# Reading the surface of a DUF1579 domain with a nanobody

The target is a DUF1579 domain-containing protein from Pseudomonadota, and the binder is a nanobody; each is numbered straight along the chain shown.

Target sequence: MKLLGFLEGRWSGTAPDGSIFYEAYDRPDAFTLRSRRYKDARFAEETDGSVVSLKNGQITSTWGKYVWRATGVSDGFASFEPVNAPSAFAWRRIDADTVEVTQKWTDEKGLVQSYALELRRVR

Starting nanobody: QVQLVESGGGLVQAGGSLRLSCAASGFTLSDFTTAWYRQAPGKEREWVAAISSGDGTTKYADSVKGRFTISRDNAKNTVYLQMNSLKPEDTAVYYCYVFRYFTYWGQGTQVTVSA

Every structure, contact and ranking described here was computed by a model; none was measured in a laboratory.

## CDR1 beside Lys65 and Tyr66

Trial 1 put phenylalanine in place of Thr28, in the binder's first binding loop, CDR1. Thr28 made a side-chain hydrogen bond to the target's Lys65, and its backbone made another to the target's Tyr66. What would a large, greasy ring do there?

In silico, it performed about the same as the starting design, which stayed the best design so far. Phe28 kept the backbone hydrogen bond to Tyr66 but lost the one to Lys65, while the binder's Phe99, far along the chain in CDR3, picked up a contact with the target's Leu117. The likely reading is that the hydrogen bond to Lys65 was worth little by itself, or that the new contact made up for it.

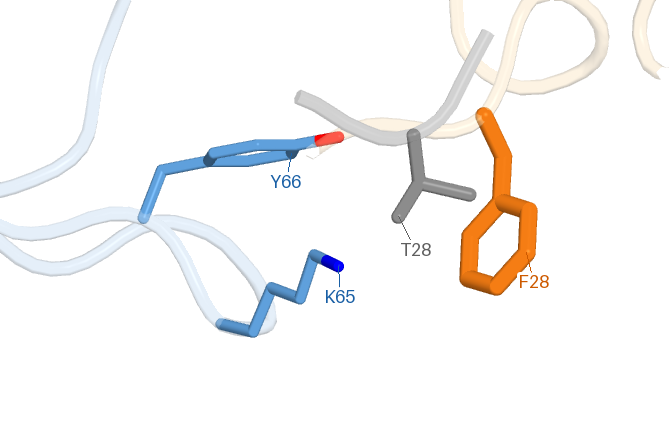
Phenylalanine in place of Thr28, with the old side chain in gray, the new one in orange and the target's Lys65 and Tyr66 in blue. Only one of the repeated predictions is pictured each time, with dashes for its possible hydrogen bonds; the text goes by what most predictions agree on, which may be fewer bonds.

Trial 2 stayed in CDR1, with arginine in place of Asp31. Asp31 hydrogen-bonded to the target's Tyr66 and lay against its ring. The mutation swapped a negative charge for a positive one, a short way from Lys65.

The arginine variant underperformed the best design so far, and the mutation was not kept. The model could not place Arg31 reliably, so there are no new contacts to read. A plausible reason is charge: arginine and the target's lysine are both positive and would repel each other.

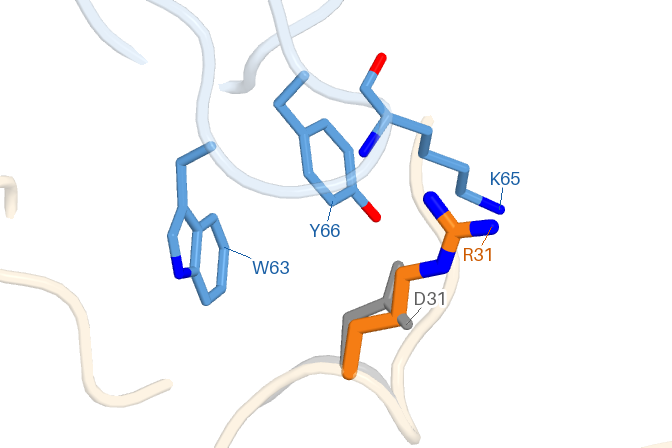
Arginine in place of Asp31, with the variant laid onto the earlier design's pose, near the target's Trp63, Lys65 and Tyr66.

## CDR3, with one position in CDR2

Trial 3 made four mutations at once: aspartate in place of Gly54 in CDR2, and, in CDR3, tryptophan in place of Phe99, alanine in place of Thr103 and arginine in place of Tyr104. Gly54 had no consistent contact with the target. Phe99 sat against the target's Ala15, Pro16 and Phe21. Thr103 made a backbone hydrogen bond to Gln103 of the target and touched its Tyr115, while Tyr104 lay on the target's Pro86 and Trp105.

Together, the four were predicted to improve binding, and this variant became the best design so far. Trp99 kept its predecessor's contacts and added Asp17. Ala103 kept both of its interactions despite being smaller. Arg104 still touched Pro86 and Trp105, and it gained a hydrogen bond to the backbone of Pro86 and a salt bridge with the target's Glu108. Asp54 still met nothing. An arginine facing an acidic residue makes good chemical sense, but the trial cannot say which of the four mutations mattered.

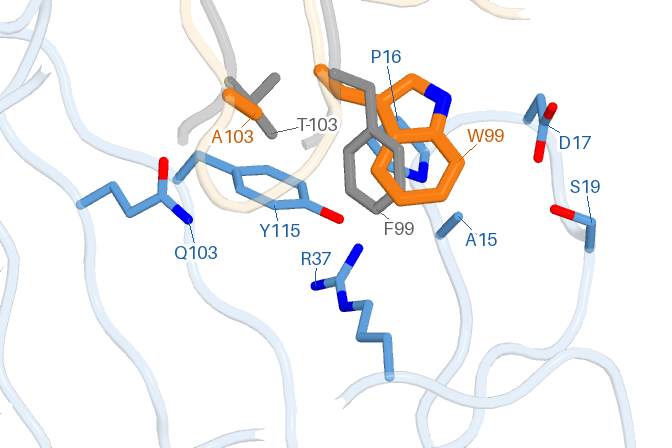
Tryptophan in place of Phe99 and alanine in place of Thr103, near the target's Ala15, Pro16, Asp17, Ser19, Arg37, Gln103 and Tyr115.

## The start of CDR1

Trial 4 tested leucine in place of Phe27, where CDR1 begins. Phe27 rested on the target's Tyr66 and Pro86, so the mutation exchanged an aromatic ring for a smaller, flexible, still greasy side chain.

The leucine variant outperformed its parent in silico and became the best design so far. Yet Leu27 itself only grazed Tyr66, and nearby Thr28 and Asp31 lost their interactions with that residue. The gains came elsewhere: the binder's Tyr37 hydrogen-bonded to the target's Asp17 and lay against it, and Tyr97 touched Asp17 too. Perhaps the smaller side chain let the binder settle towards Asp17, though the contacts alone do not prove it.

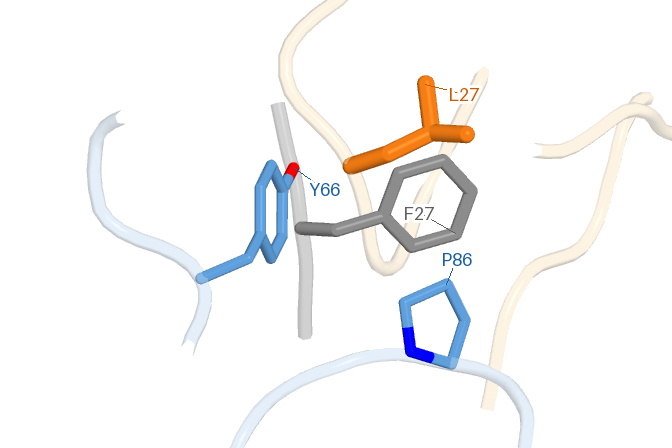
Leucine in place of Phe27, near the target's Tyr66 and Pro86.

## Along CDR3, from Arg104 to Trp99

Trial 5 placed tyrosine in place of Phe102. In the best design so far, Phe102 was buried against the target's Trp63, Trp68 and Pro86. Tyrosine keeps the ring and adds a polar hydroxyl group.

That small addition was predicted to impair binding, so Phe102 was retained. Tyr102 left all three of those partners and touched Gln103 instead. Thr28 and Asp31 regained their interactions with Tyr66, but Tyr37 and Tyr97 let go of Asp17. The hydroxyl group probably fits poorly in such a greasy setting.

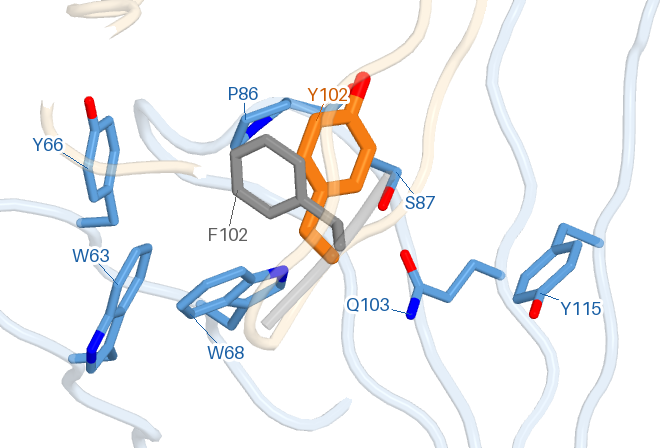
Tyrosine in place of Phe102, near the target's Trp63, Tyr66, Trp68, Pro86, Ser87, Gln103 and Tyr115.

Trial 6 returned to position 104 by itself, with tyrosine in place of Arg104. The arginine hydrogen-bonded to the backbone of Pro86 and lay against the target's Trp105.

The tyrosine variant underperformed in silico, and Arg104 stayed. Tyr104 touched Pro86 and Trp105 but lost the hydrogen bond. Further off, the salt bridge between the binder's Asp31 and the target's Lys65 disappeared, as did Tyr37's hydrogen bond to Asp17. Here the change at 104 stood alone, and the likely cost was the positive charge, on a stretch of target that includes Asp107 and Glu108.

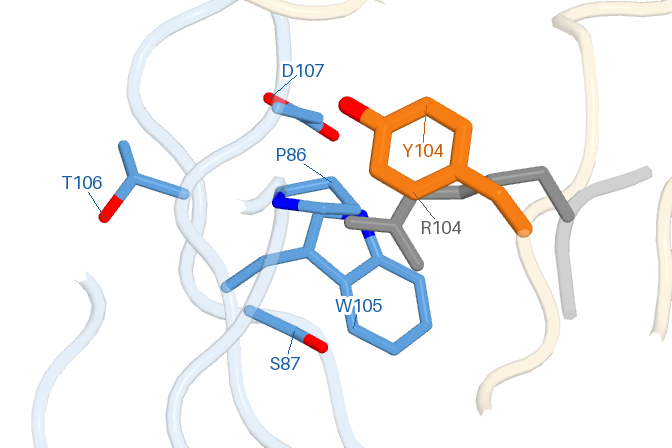
Tyrosine in place of Arg104, near the target's Pro86, Ser87, Trp105, Thr106 and Asp107.

Trial 7 put phenylalanine in place of Tyr101. The tyrosine touched the target's Arg37, Asp48, Ser50 and Trp63, and its backbone hydrogen-bonded to Gln103. The mutation removed only a hydroxyl group.

Predicted binding was essentially unchanged, and the best design so far stood. Phe101 kept Trp63, added Trp68 and Phe89, and gave up the other contacts, including the backbone hydrogen bond. It seems that greasy contacts could stand in for more polar ones here, with the aromatic ring kept in both versions.

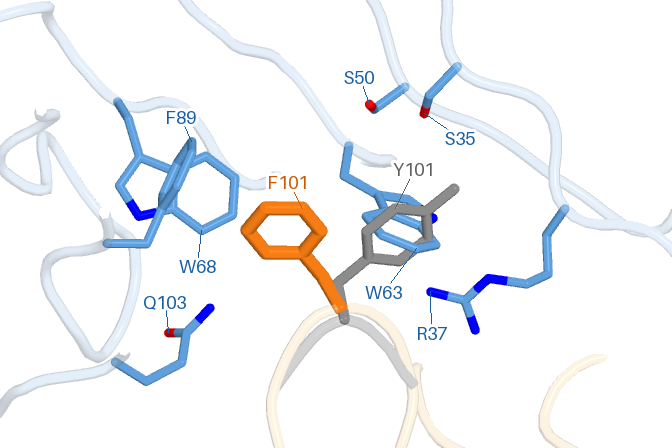
Phenylalanine in place of Tyr101, near the target's Ser35, Arg37, Ser50, Trp63, Trp68, Phe89 and Gln103.

Trial 8 tried leucine in place of Trp99. By this stage the tryptophan filled a pocket lined by the target's Ala15, Pro16, Phe21 and Leu117. Leucine is also greasy, but much smaller.

This time the predicted loss was large, and the tryptophan stayed. Leu99 touched only Pro16 and Asp17, and the whole binder shifted on the target. Tyr37 swapped its earlier hydrogen bond to Asp17 for bonds to the backbones of Pro16 and Asp17, while Tyr97 lost its contact with Asp17. Leucine was probably too small to fill the space the tryptophan had occupied.

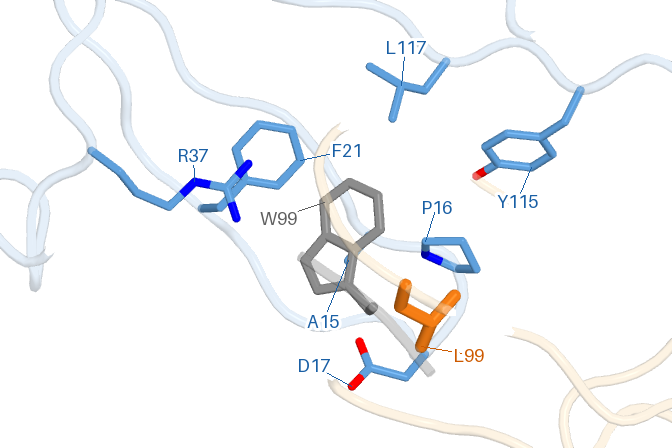
Leucine in place of Trp99, near the target's Ala15, Pro16, Asp17, Phe21, Arg37, Tyr115 and Leu117.

Trial 9 changed two neighbors together: threonine in place of Arg100 and leucine in place of Tyr101. Arg100 formed a salt bridge with the target's Asp48, hydrogen-bonded through its backbone to Arg37 and lay against Trp63. Tyr101 had the contacts described in trial 7.

The pair was predicted to bind far worse, and neither mutation was carried forward. The model placed neither new residue reliably. Threonine has no charge to pair with Asp48, which is a likely part of the problem, but the two changes cannot be separated.

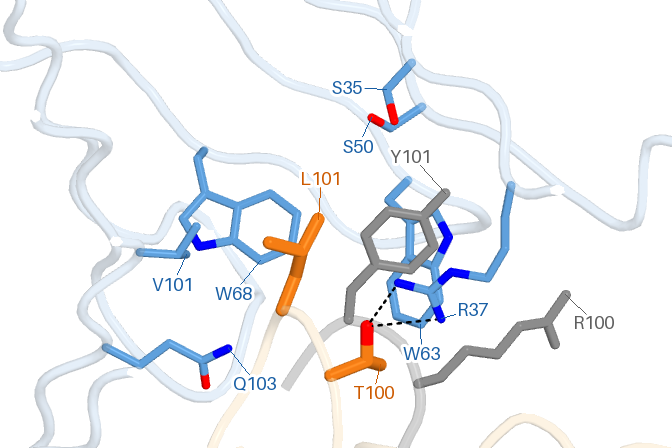
Leucine in place of Tyr101 and threonine in place of Arg100, near the target's Ser35, Arg37, Ser50, Trp63, Trp68, Val101 and Gln103.

## CDR1, CDR2 and CDR3 together

Trial 10 combined four mutations: isoleucine in place of Leu27, tyrosine in place of Phe32, phenylalanine in place of Tyr97 and serine in place of Arg104. Leu27 just brushed Tyr66, and Phe32 lay against Trp63 and Tyr66. Tyr97 touched Asp17 and hydrogen-bonded to its backbone, while Arg104 held the backbone of Pro86 and rested on the target's Trp105.

As a set, they underperformed the best design so far, which was left unchanged. The binder shifted. Ile27 brushed Tyr66 as before, Tyr32 kept only Trp63, Phe97 moved onto Pro16 and Tyr115, and Ser104 found no consistent partner. Asp31 also lost its salt bridge with Lys65. Serine is short and uncharged, so it could not replace arginine's interactions, but blame cannot be divided among the four.

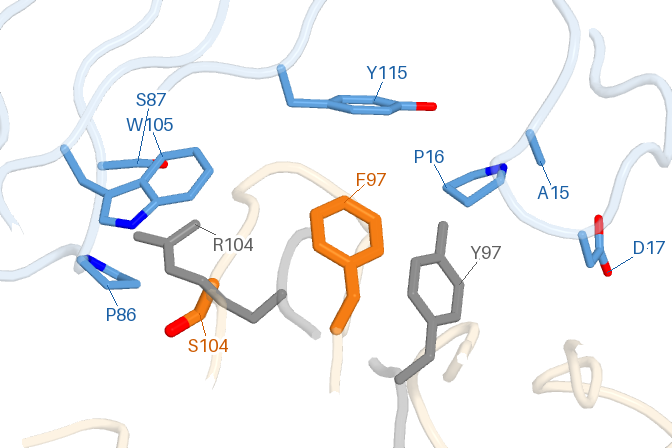
Phenylalanine in place of Tyr97 and serine in place of Arg104, near the target's Ala15, Pro16, Asp17, Pro86, Ser87, Trp105 and Tyr115.

Trial 11 also made four: alanine in place of Ser53 in CDR2, and phenylalanine in place of Trp99, histidine in place of Ala103 and tyrosine in place of Arg104 in CDR3. Ser53 touched nothing steadily. Trp99 and Arg104 held the positions already described, and Ala103 lay against Pro16 and Tyr115, with a backbone hydrogen bond to Tyr115.

The combination was predicted to impair binding severely, so all four were dropped. None of the new residues could be placed with confidence, leaving no contacts to interpret. Losing arginine's charge may have contributed, as it did when tyrosine was tried there alone.

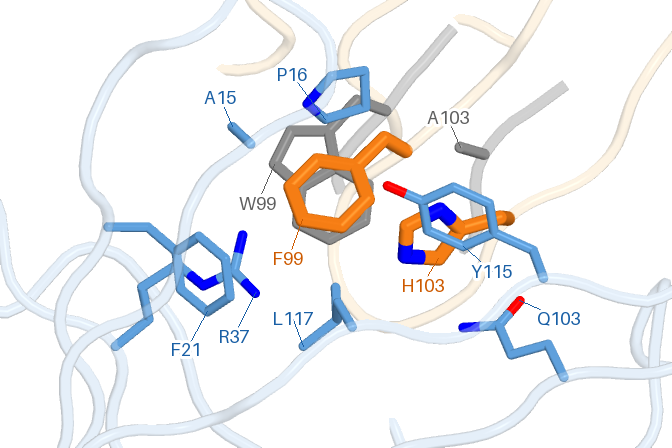
Phenylalanine in place of Trp99 and histidine in place of Ala103, near the target's Ala15, Pro16, Phe21, Arg37, Gln103, Tyr115 and Leu117.

## CDR1 and CDR2, back from the surface

Trial 12 paired asparagine in place of Thr34, in CDR1, with alanine in place of Ser53, in CDR2. Neither original residue had a consistent contact with the target.

The pair outperformed its parent in silico and became the best design so far. Asn34 and Ala53 made no steady contact either, so the contacts do not explain the gain, nor can it be assigned to one mutation.

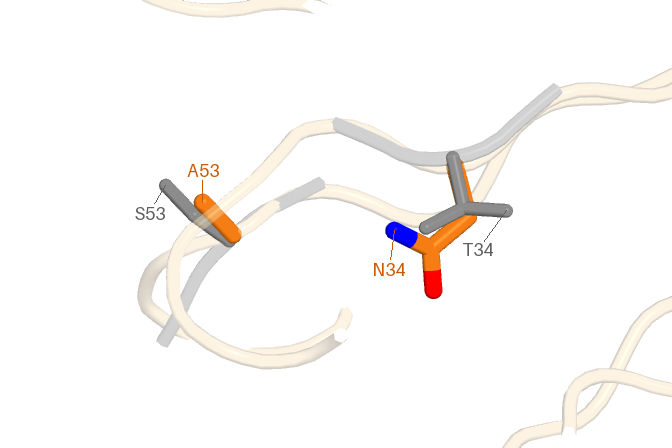
Asparagine in place of Thr34 and alanine in place of Ser53, with no target residue close enough to be drawn.

## The end of CDR3, and CDR1 again

Trial 13 put phenylalanine in place of Ala103 and tyrosine in place of Arg104. Ala103 was tucked against Pro16 and Tyr115, with its backbone bonded to the latter; Arg104 held the Pro86 backbone and touched the target's Trp105.

Predicted binding fell far below that of the best design so far, which remained in place. Phe103 touched Pro16, Trp105 and Tyr115, and its backbone hydrogen bond moved to Gln103. Tyr104 lay on Pro86 and Trp105. New contacts formed around Asp17, but Thr28 lost Lys65 and Tyr37 lost its hydrogen bond to Asp17. More contacts at 103 did not rescue the design; the missing arginine charge is one likely reason.

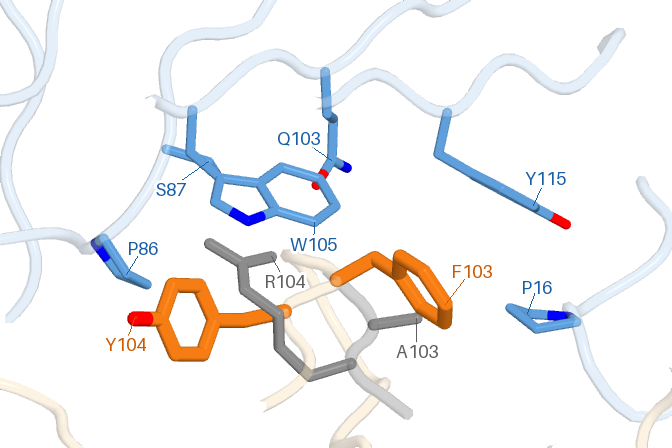
Phenylalanine in place of Ala103 and tyrosine in place of Arg104, near the target's Pro16, Pro86, Ser87, Gln103, Trp105 and Tyr115.

Trial 14 made four mutations: tyrosine in place of Asp31, proline in place of Tyr97, threonine in place of Arg100 and proline in place of Ala103. The originals included two salt bridges, Asp31 with Lys65 and Arg100 with Asp48, as well as Tyr97's hold on Asp17 and Ala103's place beside Tyr115.

The result was a large predicted loss, and nothing was carried forward. No new residue had a dependable position. Both salt-bridging charges were gone, a reasonable suspect, though the two prolines entered at the same time.

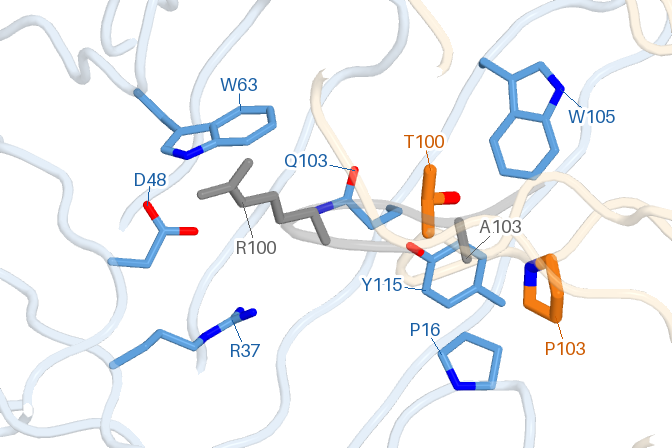
Threonine in place of Arg100 and proline in place of Ala103, with the variant laid onto the earlier design's pose, near the target's Pro16, Arg37, Asp48, Trp63, Gln103, Trp105 and Tyr115.

Trial 15 combined proline in place of Thr28, leucine in place of Phe32, leucine in place of Phe102 and tyrosine in place of Arg104. Thr28 hydrogen-bonded to Lys65, Phe32 touched Trp63 and Tyr66, Phe102 lay on Pro86, and Arg104 kept its usual partners.

This variant, too, ranked far behind in silico, and its parent remained the best design so far. The model gave none of the four a reliable place. Loss of the arginine charge again fits, but three other changes came with it.

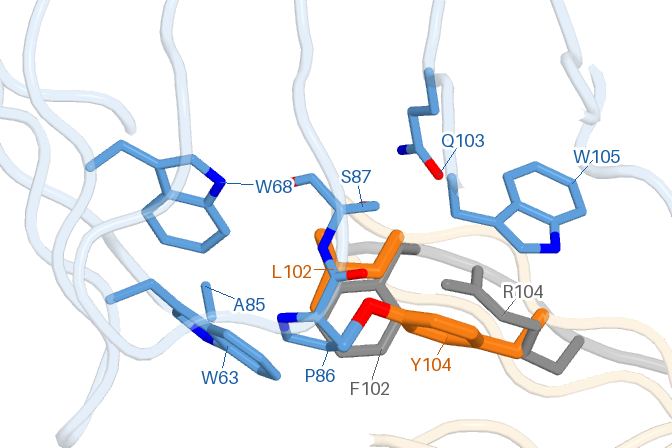
Leucine in place of Phe102 and tyrosine in place of Arg104, near the target's Trp63, Trp68, Ala85, Pro86, Ser87, Gln103 and Trp105.

Trial 16 repeated tyrosine in place of Arg104 alone, now on a parent carrying Asn34 and Ala53. The arginine still hydrogen-bonded to the backbone of Pro86 and lay against Trp105.

Binding was predicted to be much impaired, a larger drop than in trial 6, and Arg104 was kept. Tyr104 touched only Pro86. Tyr37 and Tyr97 lost their hydrogen bonds at Asp17, and the binder's Gln3 lost contact with Glu108. Once more, the simplest inference is that a neutral ring could not replace a positive charge.

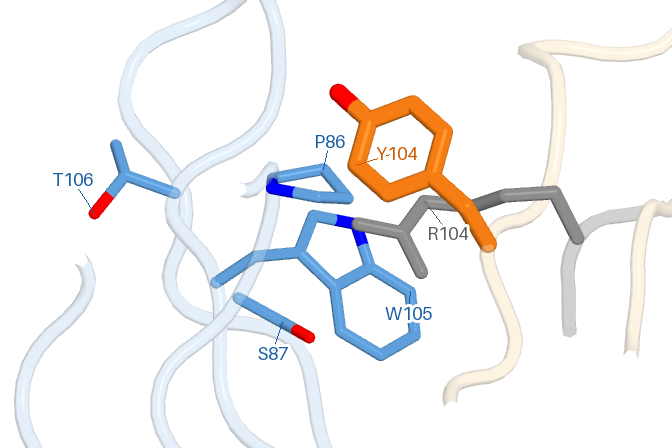
Tyrosine in place of Arg104 on the later parent, near the target's Pro86, Ser87, Trp105 and Thr106.

## CDR1 facing Trp63 and Tyr66

Trial 17 put methionine in place of Phe32. The phenylalanine lay against the target's Trp63 and Tyr66; methionine is greasy too, but slender and flexible.

The methionine variant was predicted to improve binding and became the best design so far. Met32 itself made no steady contact. Instead, Tyr101 and Phe102 moved onto Tyr66 and Trp99 reached Arg37, while Arg100 lost Trp63 and Tyr101 lost Arg37 and Asp48. Less bulk at 32 may have made room for the CDR3 rings, but that is only an inference.

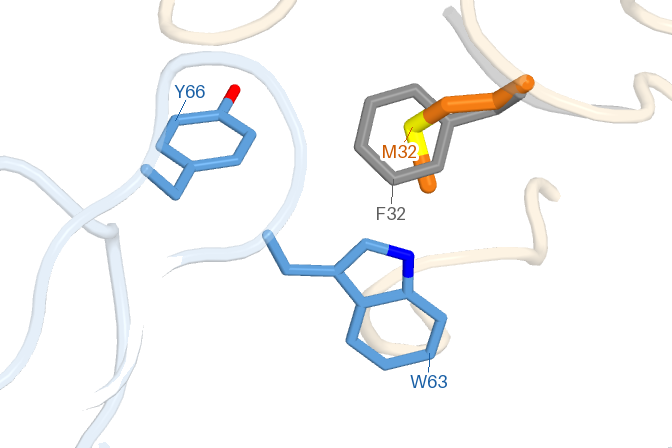
Methionine in place of Phe32, near the target's Trp63 and Tyr66.

## The finished interface

The overall best design was the one from trial 17, predicted to bind far better than the start. It carried Leu27, Met32, Asn34, Ala53, Asp54, Trp99, Ala103 and Arg104.

Final nanobody: QVQLVESGGGLVQAGGSLRLSCAASGLTLSDMTNAWYRQAPGKEREWVAAISADDGTTKYADSVKGRFTISRDNAKNTVYLQMNSLKPEDTAVYYCYVWRYFARWGQGTQVTVSA

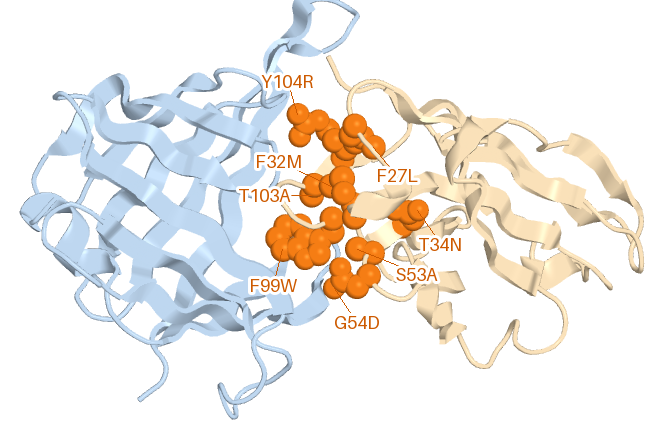
The whole final complex, with the target in pale blue, the binder in pale orange and the side chains that differ from the start as orange spheres.

## What this target wants from a binder

The predictions favor an interface built on CDR3. Position 99 wants a large aromatic side chain: tryptophan filled the pocket around Ala15, Pro16, Phe21 and Leu117, and leucine alone cost a great deal. Position 102 wants a purely greasy ring, since even tyrosine was a step down. Position 101 accepted tyrosine or phenylalanine equally.

Charge matters alongside them. Arginine at 104 is the best-supported choice, because tyrosine lost out both times it was tested alone. Arginine at 100, paired with Asp48, looks valuable, although threonine there was only tried alongside other mutations. At 103, small alanine served well; histidine, phenylalanine and proline all appeared in failing combinations, so the case against them is suggestive.

In CDR1, the predictions favor leucine at 27 and methionine at 32, both greasy but not aromatic, even though neither gripped the target firmly. Position 31 should not be arginine, so close to Lys65. Position 28 was tolerant of phenylalanine. Tyr37 and Tyr97 are worth keeping for their contacts with Asp17, though neither was tested alone.

What to avoid, then, is a shrunken side chain at 99, a polar group on the ring at 102, and the loss of positive charge at 104. And leave room for surprise: Asn34 and Ala53 arrived with a predicted gain that no contact explains.